Fitting an antibody to a Maricaulaceae UPF0102 protein

A tryptophan sat on a helix at the binding site of HLUCCA04_04745, a UPF0102 protein from Maricaulaceae. Arginines lay to one side of it and a run of hydrophobic residues to the other.

Target sequence: MTRAARRQAERQGRRGEWLAIAYLALTGWKIIARRVKTPLGEIDIIAKRHKTLAFMEVKWRASERAALEAFQPRQQARLMRAAALWRSRRTGLNALATRFDLICVTPGRLPKHVKGVLSADSGPENHLI

Starting antibody Fv: VH: EVQLVESGGGLVQPGGSLRLSCVASGLPFRLSATSWVRQAPGKGLEWVSAIGSSGSNTYYSDSVKGRFTISRDSSMNTLYLQMDSLRVEDTAVYFCARLLLVPLPSPNGFAAVFKYWGQGTLVTVSS VL: QSVVTQPPSVSAAPGQKVTISCSGGSFDLNAPGISWYQQLPGTAPKLLIYDDNQRPSGIPDRFSGSKSGTSATLDITGLQTGDEADYYCGTFDFSSFSEVFGGGTKLTVL

A model of the two together, with the target as the first chain:
């Protein structure tokens, strides 16, 4: 991959994140935080709607299938651990059900919000589920 | 066929209040927001406030935060801008504008555009 | 600093070309797309260009946009007296859900 191709991919990733945030805001989600760094990993978006607190990964891919394939079990486990840590340091969120979602951003299409994407077997640290 | 009609402008003293209305008609866009944009006499456009189509998220410029409140009725056809503690610098024509999130075939993926605008309503704040 | 700079005025004769510039010091033109709006005297703004160079349906191709680095331009060819208006560039800030407008450029057609 050339230097120019790497810079273009980085710019597209940032645009995808912004488009995901706009899509969520327009579909009734309250954005709590974005680009959250924890010792256990990064969280792209934290948002809530009604009784759901969703921890979300954003993937810019050619298709929903490719985005799901790119969201590997190790990344899922890291997201769950980071979410558990983030939530443990907050009050007022205990009544909300935790969920893990994927936002697929593809050129020329509306973002696809895939709800509840983590498997039950995401590892021993999935105590939030 | 989308139309936006503002009303509620007028003359008010500094420290006073006004409520602006924006009535929307035509097909609603699922991925949209409605914004207030103002233009002081002889000046440029200034974004003021926005509310998303779902009503869950509201946004304000720093110049009006704490003084203005954007809201909408239960029908989602009418938006309001409650303007309190008005100042002389709030004097402007207030436009209602609809933001759309438009899919693109380009690498950008989407654009956010103010495609539909009302004709504006004049607010004058003077003693 | 989120200042977006436009020249305050430009002028040209009917049939000629004019170029209106738009630049931002701390303005990140590479992330969000640039829009252009026409405001005829006494009217509301009208969308001319979005996402740097896209024309909405009904906008003639004598209006064109481009972007390079932190600078964007609107070109108007074949100027008509009806093009006399104020022109604004703008970019949408997804994080604040707001539009940042340039100061506007008054076009006079002589």
């Amino acid at each position: 991959m050339t230097r120019a191709a790497r810079r273009q991919a980085e710019r597209q990733g940032r645009r995808g994140e912004w488009l995901a945030i706009a899509y969520l805001a327009l579909t009734g989600w309250k954005i709590i935080a974005r680009r959250v760094k924890t010792p256990l990993g990064e969280i792209d978006i934290i948002a809530k709607r009604h009784k759901t607190l969703a921890f979300m990964e954003v993937k810019w891919r050619a298709s929903e299938r490719a985005a799901l394939e790119a969201f590997q079990p190790r990344q899922q486990a890291r997201l769950m651990r980071a979410a558990a840590l983030w939530r443990s340091r907050r009050t007022g969120l205990n009544a909300l059900a935790t969920r893990f979602d994927l936002i697929c951003v593809t050129p020329g299409r509306l973002p696809k919000h895939v709800k509840g994407v983590l498997s039950a077997d995401s590892g021993p640290e999935n105590h939030l589920i | 066929e989308v139309q936006l009609v503002e009303s509620g402008g007028g003359l008010v003293q500094p420290g006073g209040s006004l409520r602006l209305s924006c009535v929307a008609s035509g097909l609603p866009f699922r991925l949209s927001a409605t914004s207030w944009v103002r233009q002081a006499p002889g000046k440029g456009l200034e974004w003021v406030s926005a509310i998303g189509s779902s009503g869950s998220n509201t946004y304000y410029s720093d110049s009006v935060k704490g003084r203005f409140t954007i809201s909408r009725d239960s029908s989602m056809n009418t938006l309001y801008l409650q303007m309190d503690s008005l100042r002389v610098e709030d004097t402007a024509v207030y436009f209602c504008a609809r933001l759309l999130l438009v899919p693109l075939p380009s690498p950008n993926g989407f654009a956010a555009v103010f495609k539909y605008w009302g004709q504006g309503t004049l607010v004058t704040v003077s003693s | 600093q989120s200042v977006v700079t436009q020249p305050p005025s430009v002028s040209a004769a009917p049939g000629q070309k004019v170029t209106i510039s738009c630049s931002g010091g701390s303005f990140d033109l590479n992330a969000p797309g640039i829009s252009w709006y026409q405001q005829l005297p006494g009217t509301a703004p009208k969308l001319l260009i979005y996402d740097d160079n896209q024309r909405p349906s009904g906008i003639p191709d004598r209006f064109s946009g481009s972007k390079s680095g932190t600078s964007a331009t609107l070109d108007i060819t074949g100027l008509q007296t009806g093009d006399e208006a104020d022109y604004y560039c703008g970019t949408f800030d997804f994080s604040s859900f707001s539009e940042v407008f340039g100061g506007g450029t008054k076009l006079t057609v002589l």

All structures here were predicted, and every change in binding was computed from them rather than measured. Numbering is sequential along each chain, and residues without a heavy-chain or light-chain label belong to the target.

At the start, light-chain F94 rested against that tryptophan, W18. The heavy-chain loop CDR-H2 made hydrogen bonds to the backbone around the helix end, while CDR-H3 reached L19, L26 and the loop carrying L110.

1. Heavy-chain P103I gave a large predicted gain over the starting design. Proline at this CDR-H3 position had packed only against L110, whereas isoleucine also reached L19, G108 and R109. Its branched hydrophobic side chain probably filled the space between helix and loop better, though several contacts elsewhere also rearranged. This design became the current lead.

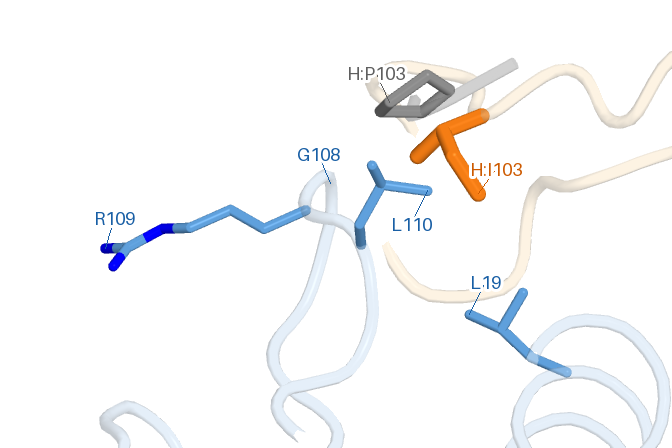
Heavy-chain P103I, with the old side chain in gray, the new one in orange, and target L19, G108, R109 and L110 in blue. Only one of the repeated predictions is pictured each time, with dashes for its possible hydrogen bonds; the text counts only contacts that most of the models share.

2. Heavy-chain S32R with light-chain D51Y was predicted to bind far worse than the current lead. Light-chain D51 in CDR-L2 had formed a salt bridge with R15, and heavy-chain S32 in CDR-H1 had grazed L26. No reliable binding arrangement emerged. Losing the charge pair or crowding a leucine with arginine could each have been responsible, and neither change was kept.

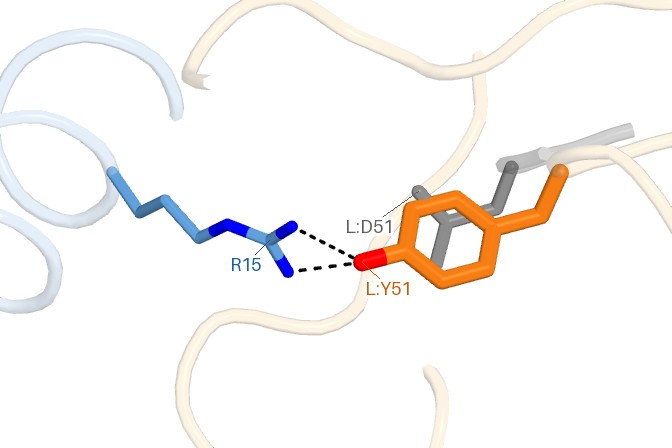
Light-chain D51Y beside target R15.

3. Pairing heavy-chain G55E with heavy-chain L101Y made the modelled interaction much weaker, and both were dropped. The CDR-H2 glycine had only brushed G28, but the CDR-H3 leucine had packed against L19 and L26. Tyrosine may have been too bulky there, though the complex was too uncertain to show this and the glutamate could have contributed.

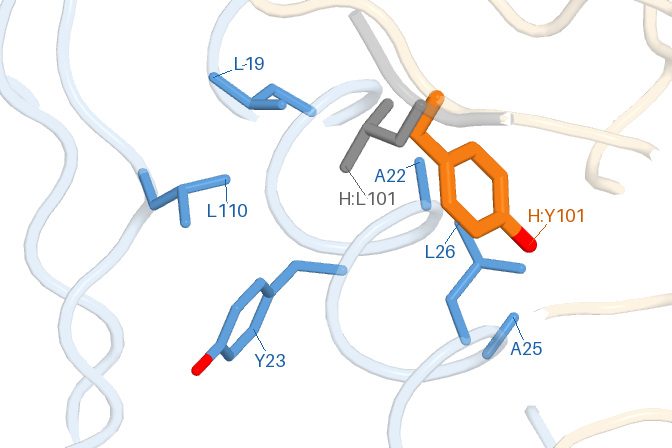
Heavy-chain L101Y overlaid on the earlier pose, near target L19, Y23 and L26.

4. Heavy-chain P105R and light-chain G33Y left predicted binding about the same. The CDR-H3 position skimmed G108 and the CDR-L1 position skimmed R15, both before and after. The backbone of light-chain P32 gained a hydrogen bond to R15, but the larger side chains found little to hold, and the current lead stood.

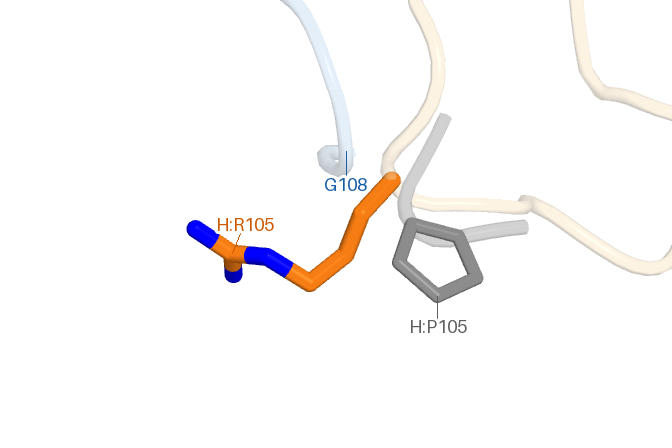
Heavy-chain P105R beside target G108.

5. The predicted effect of heavy-chain G55D was roughly neutral. Aspartate settled against G28, just beyond the helix, where glycine had made only glancing contact. That extra packing apparently counted for little, and the change was not adopted in this round.

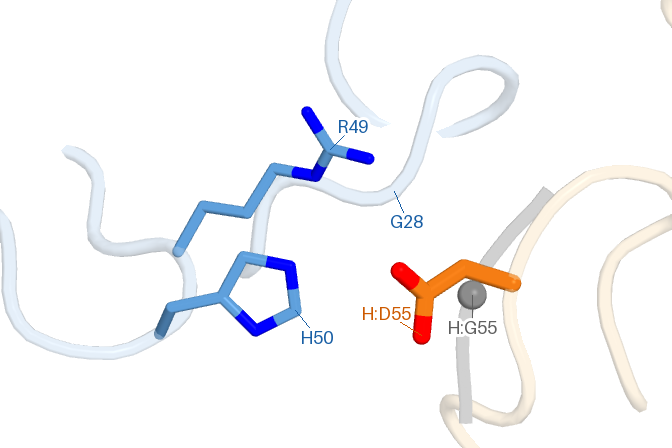
Heavy-chain G55D with target G28, R49 and H50.

6. Heavy-chain Y59G together with heavy-chain L99R brought a large predicted loss. The CDR-H2 tyrosine had lain against K30, while the CDR-H3 leucine had no consistent target contact. The antibody could no longer be placed with confidence. Removing an aromatic ring or putting a charge at the base of CDR-H3 might have unsettled it, and the pair was discarded.

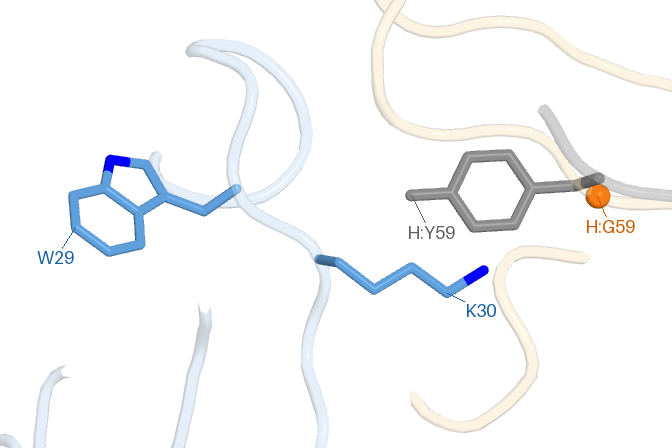
Heavy-chain Y59G overlaid on the earlier pose, with target W29 and K30.

7. With heavy-chain S54V and light-chain F97L, the modelled interaction got stronger. In CDR-H2, valine gave up serine's hydrogen bond to the L26 backbone but stayed against T27. In CDR-L3, leucine covered A25 and L26 as phenylalanine had. The contacts did not explain the gain, and neither change was tested alone. Both entered the current lead.

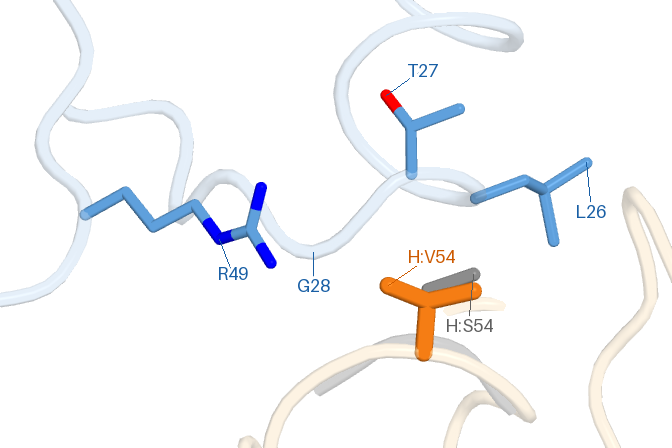
Heavy-chain S54V among target L26, T27, G28 and R49.

8. Heavy-chain G55D combined with light-chain F94Y produced a predicted gain, and both were carried forward. The aspartate again packed against G28. The CDR-L3 tyrosine kept phenylalanine's contacts with W18, I21 and I31 and added R34, a plausible neighbor for its polar hydroxyl. Since the aspartate had been neutral in design 5, tyrosine was the likelier contributor, although the background had changed in between.

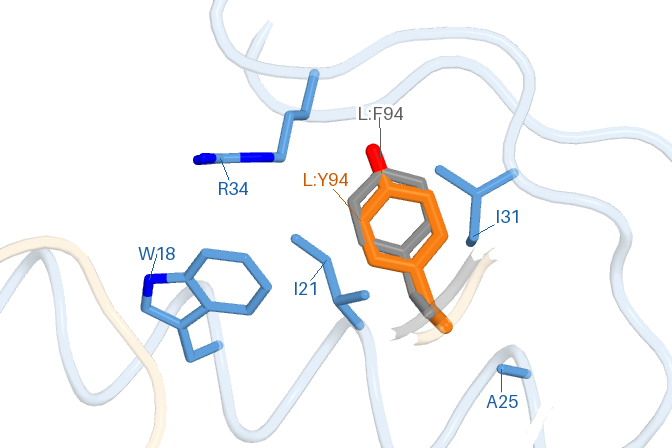
Light-chain F94Y with target W18, I21, I31 and R34.

9. For heavy-chain L31V plus heavy-chain F110H, the predicted effect was strongly negative. The CDR-H1 leucine had touched Y23 and L110, and the CDR-H3 phenylalanine had nestled among R15, W18 and L19. Both changes reduced hydrophobic surface, which may be why no dependable pose was found. The current lead stayed.

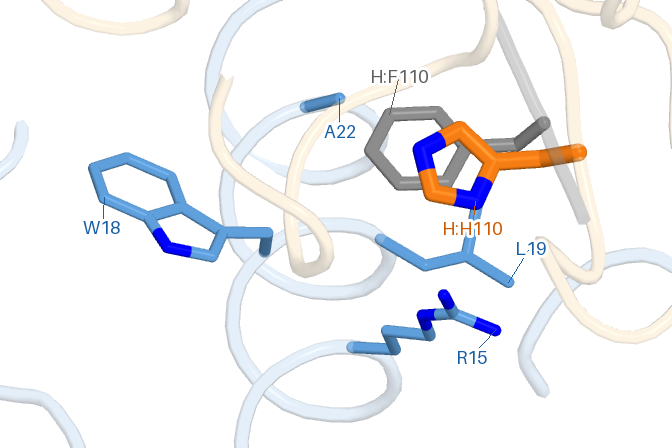
Heavy-chain F110H with target R15, W18, L19 and A22.

10. On its own, heavy-chain F110H caused a large predicted loss and was rejected. Histidine held on to L19 but lost the packing against R15 and W18. Other CDR-H3 contacts with Q12, Y23 and L26 also disappeared. The smaller, more polar ring seemed a poor substitute for phenylalanine, which may have helped to seat the whole loop.

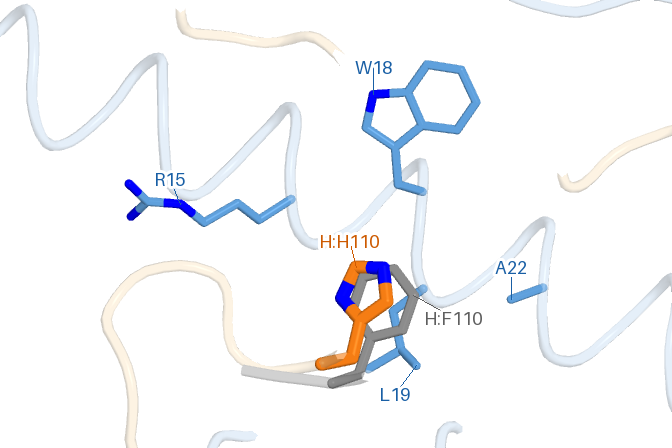
Heavy-chain F110H beside target R15, W18 and L19.

11. The design with light-chain Y94I and light-chain L97F was predicted to bind much worse. Isoleucine kept W18 and I21 and picked up A22, but no longer reached I31 or R34. The restored phenylalanine still covered A25 and L26, while heavy-chain N108 lost its hold on W60. Shorter reach and the reversal of a design 7 change could both have mattered, and neither was retained.

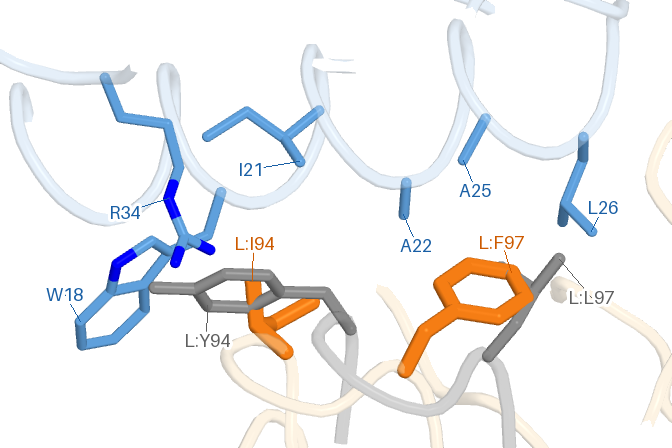
Light-chain Y94I and L97F near target W18, I21, A25, L26 and R34, with the old binder overlaid on the new pose.

12. Heavy-chain F29S with light-chain A31S made essentially no predicted difference. Neither residue at the CDR-H1 position engaged the target steadily. In CDR-L1, alanine had lightly touched R15 and W18, and serine just brushed W18. Both positions appeared peripheral, and the current lead was unchanged.

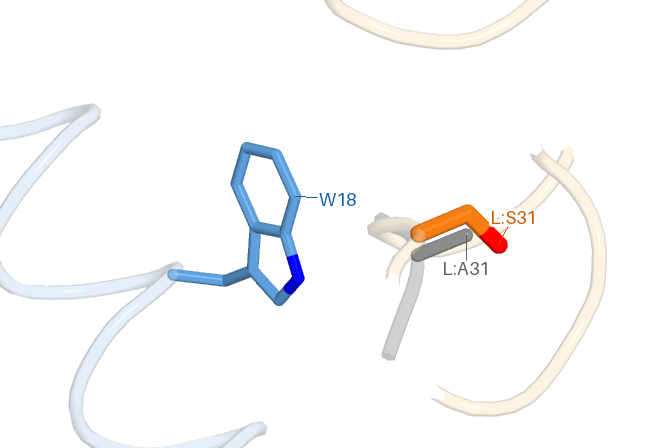
Light-chain A31S beside target W18.

13. Heavy-chain F110H alongside light-chain L29M sharply weakened the modelled interaction, so both were set aside. The CDR-L1 methionine grazed R11 just as leucine had. This time histidine packed against W18 and L19, and its backbone hydrogen-bonded to R15, yet other CDR-H3 contacts with Y23 and L26 again vanished. Reaching W18 was apparently not enough without phenylalanine's size and hydrophobicity.

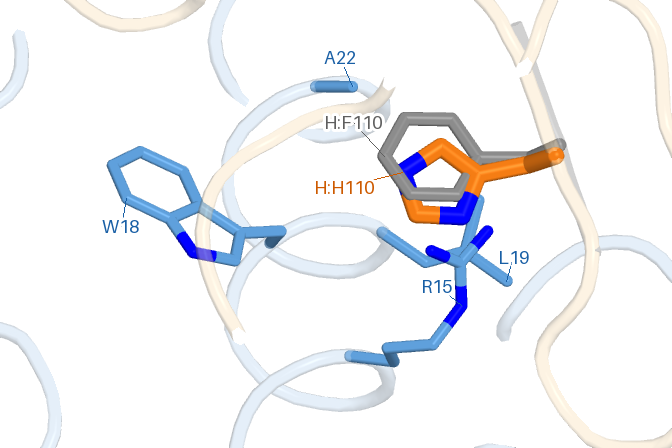
Heavy-chain F110H among target R15, W18, L19 and A22.

14. Light-chain L29V and light-chain F92W led to a large predicted loss. Valine lost the faint contact with R11, and the CDR-L3 tryptophan had no stable target partner where phenylalanine had met A22. The antibody shifted, shedding CDR-H3 contacts with Q12, Y23 and L26. The bigger ring may not have fitted, but its role was not isolated. Neither change went forward.

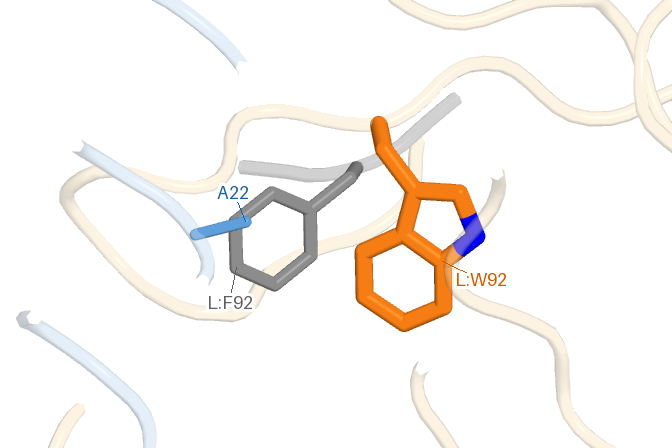
Light-chain F92W beside target A22.

15. Heavy-chain L31Y and heavy-chain S32L, neighbors in CDR-H1, had a strongly negative predicted effect. The original leucine had sat against Y23 and L110, with the serine at the edge of L26. Enlarging both may have overfilled the space, though there was no trustworthy pose to confirm it. The current lead held.

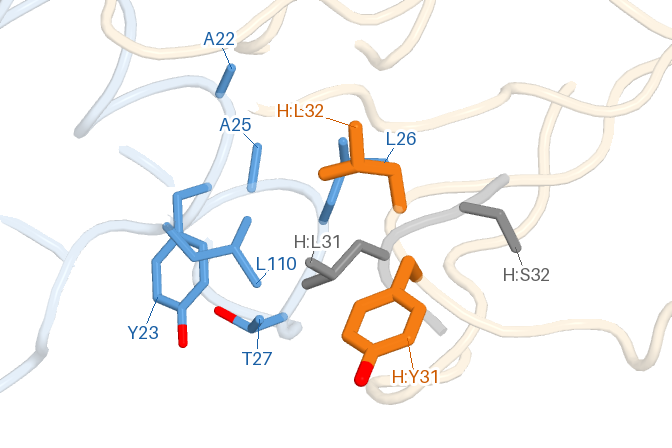
Heavy-chain L31Y and S32L overlaid on the earlier pose, near target Y23, L26 and L110.

16. Heavy-chain F110S with light-chain L97F was predicted to bind far worse and was not kept. Serine removed the ring that had covered R15, W18 and L19, while phenylalanine replaced the leucine on A25 and L26. The resulting placement was uncertain. The histidine designs pointed to the missing ring as a cause, though the light-chain change may have added to it.

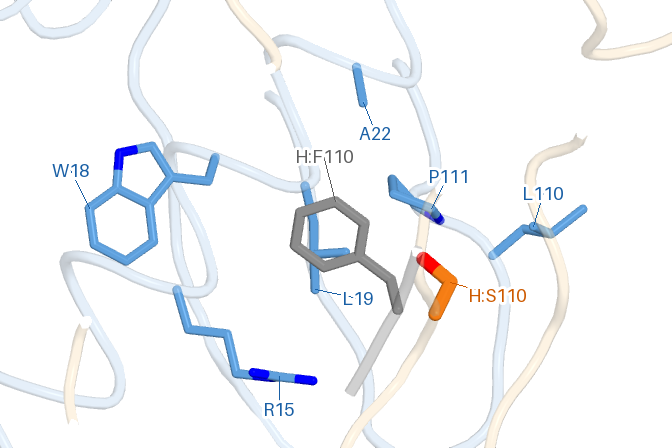
Heavy-chain F110S with target R15, W18, L19 and L110.

The best overall was design 8, which was predicted to bind far better than the start and had a confidently modelled interface. It carried heavy-chain S54V, G55D and P103I, and light-chain F94Y and F97L.

Final sequence: VH: EVQLVESGGGLVQPGGSLRLSCVASGLPFRLSATSWVRQAPGKGLEWVSAIGSVDSNTYYSDSVKGRFTISRDSSMNTLYLQMDSLRVEDTAVYFCARLLLVILPSPNGFAAVFKYWGQGTLVTVSS VL: QSVVTQPPSVSAAPGQKVTISCSGGSFDLNAPGISWYQQLPGTAPKLLIYDDNQRPSGIPDRFSGSKSGTSATLDITGLQTGDEADYYCGTFDYSSLSEVFGGGTKLTVL

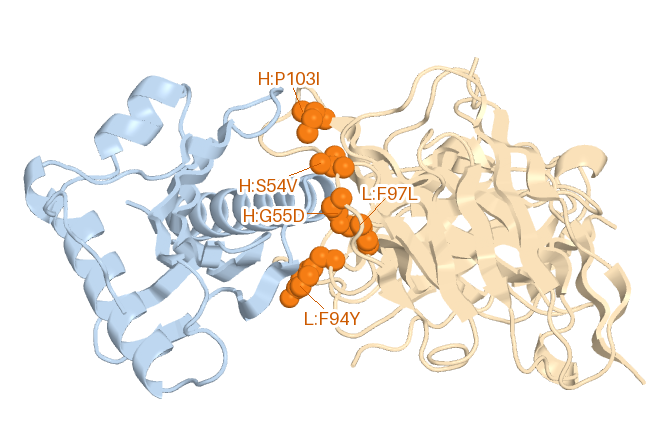
The whole final complex, with the target in pale blue, the binder in pale orange and side chains that differ from the start as orange spheres.

The predictions favored close hydrophobic cover of the helix, much of it from CDR-H3. That meant phenylalanine at heavy-chain 110 against R15, W18 and L19, and isoleucine at heavy-chain 103 between L19 and the L110 loop, the two preferences shown by single changes. Heavy-chain L31, L99 and L101 extended the cover over Y23 and L26. Paired changes supported tyrosine at light-chain 94, spanning W18 to R34, and modest aliphatic side chains at heavy-chain 54 and light-chain 97 near the helix end.

The arginine-rich end had polar partners in the best model. Light-chain D51 paired with R15, light-chain N30 hydrogen-bonded to R14, and heavy-chain N108 linked Q12, R15 and W60.

The clearest thing to avoid was a smaller, polar residue at heavy-chain 110. With less certainty, because the changes came in pairs, the predictions also disfavored losing the R15 salt bridge, stripping the ring from heavy-chain 59, charging heavy-chain 99, or forcing larger aromatics into heavy-chain 31, heavy-chain 101 or light-chain 92.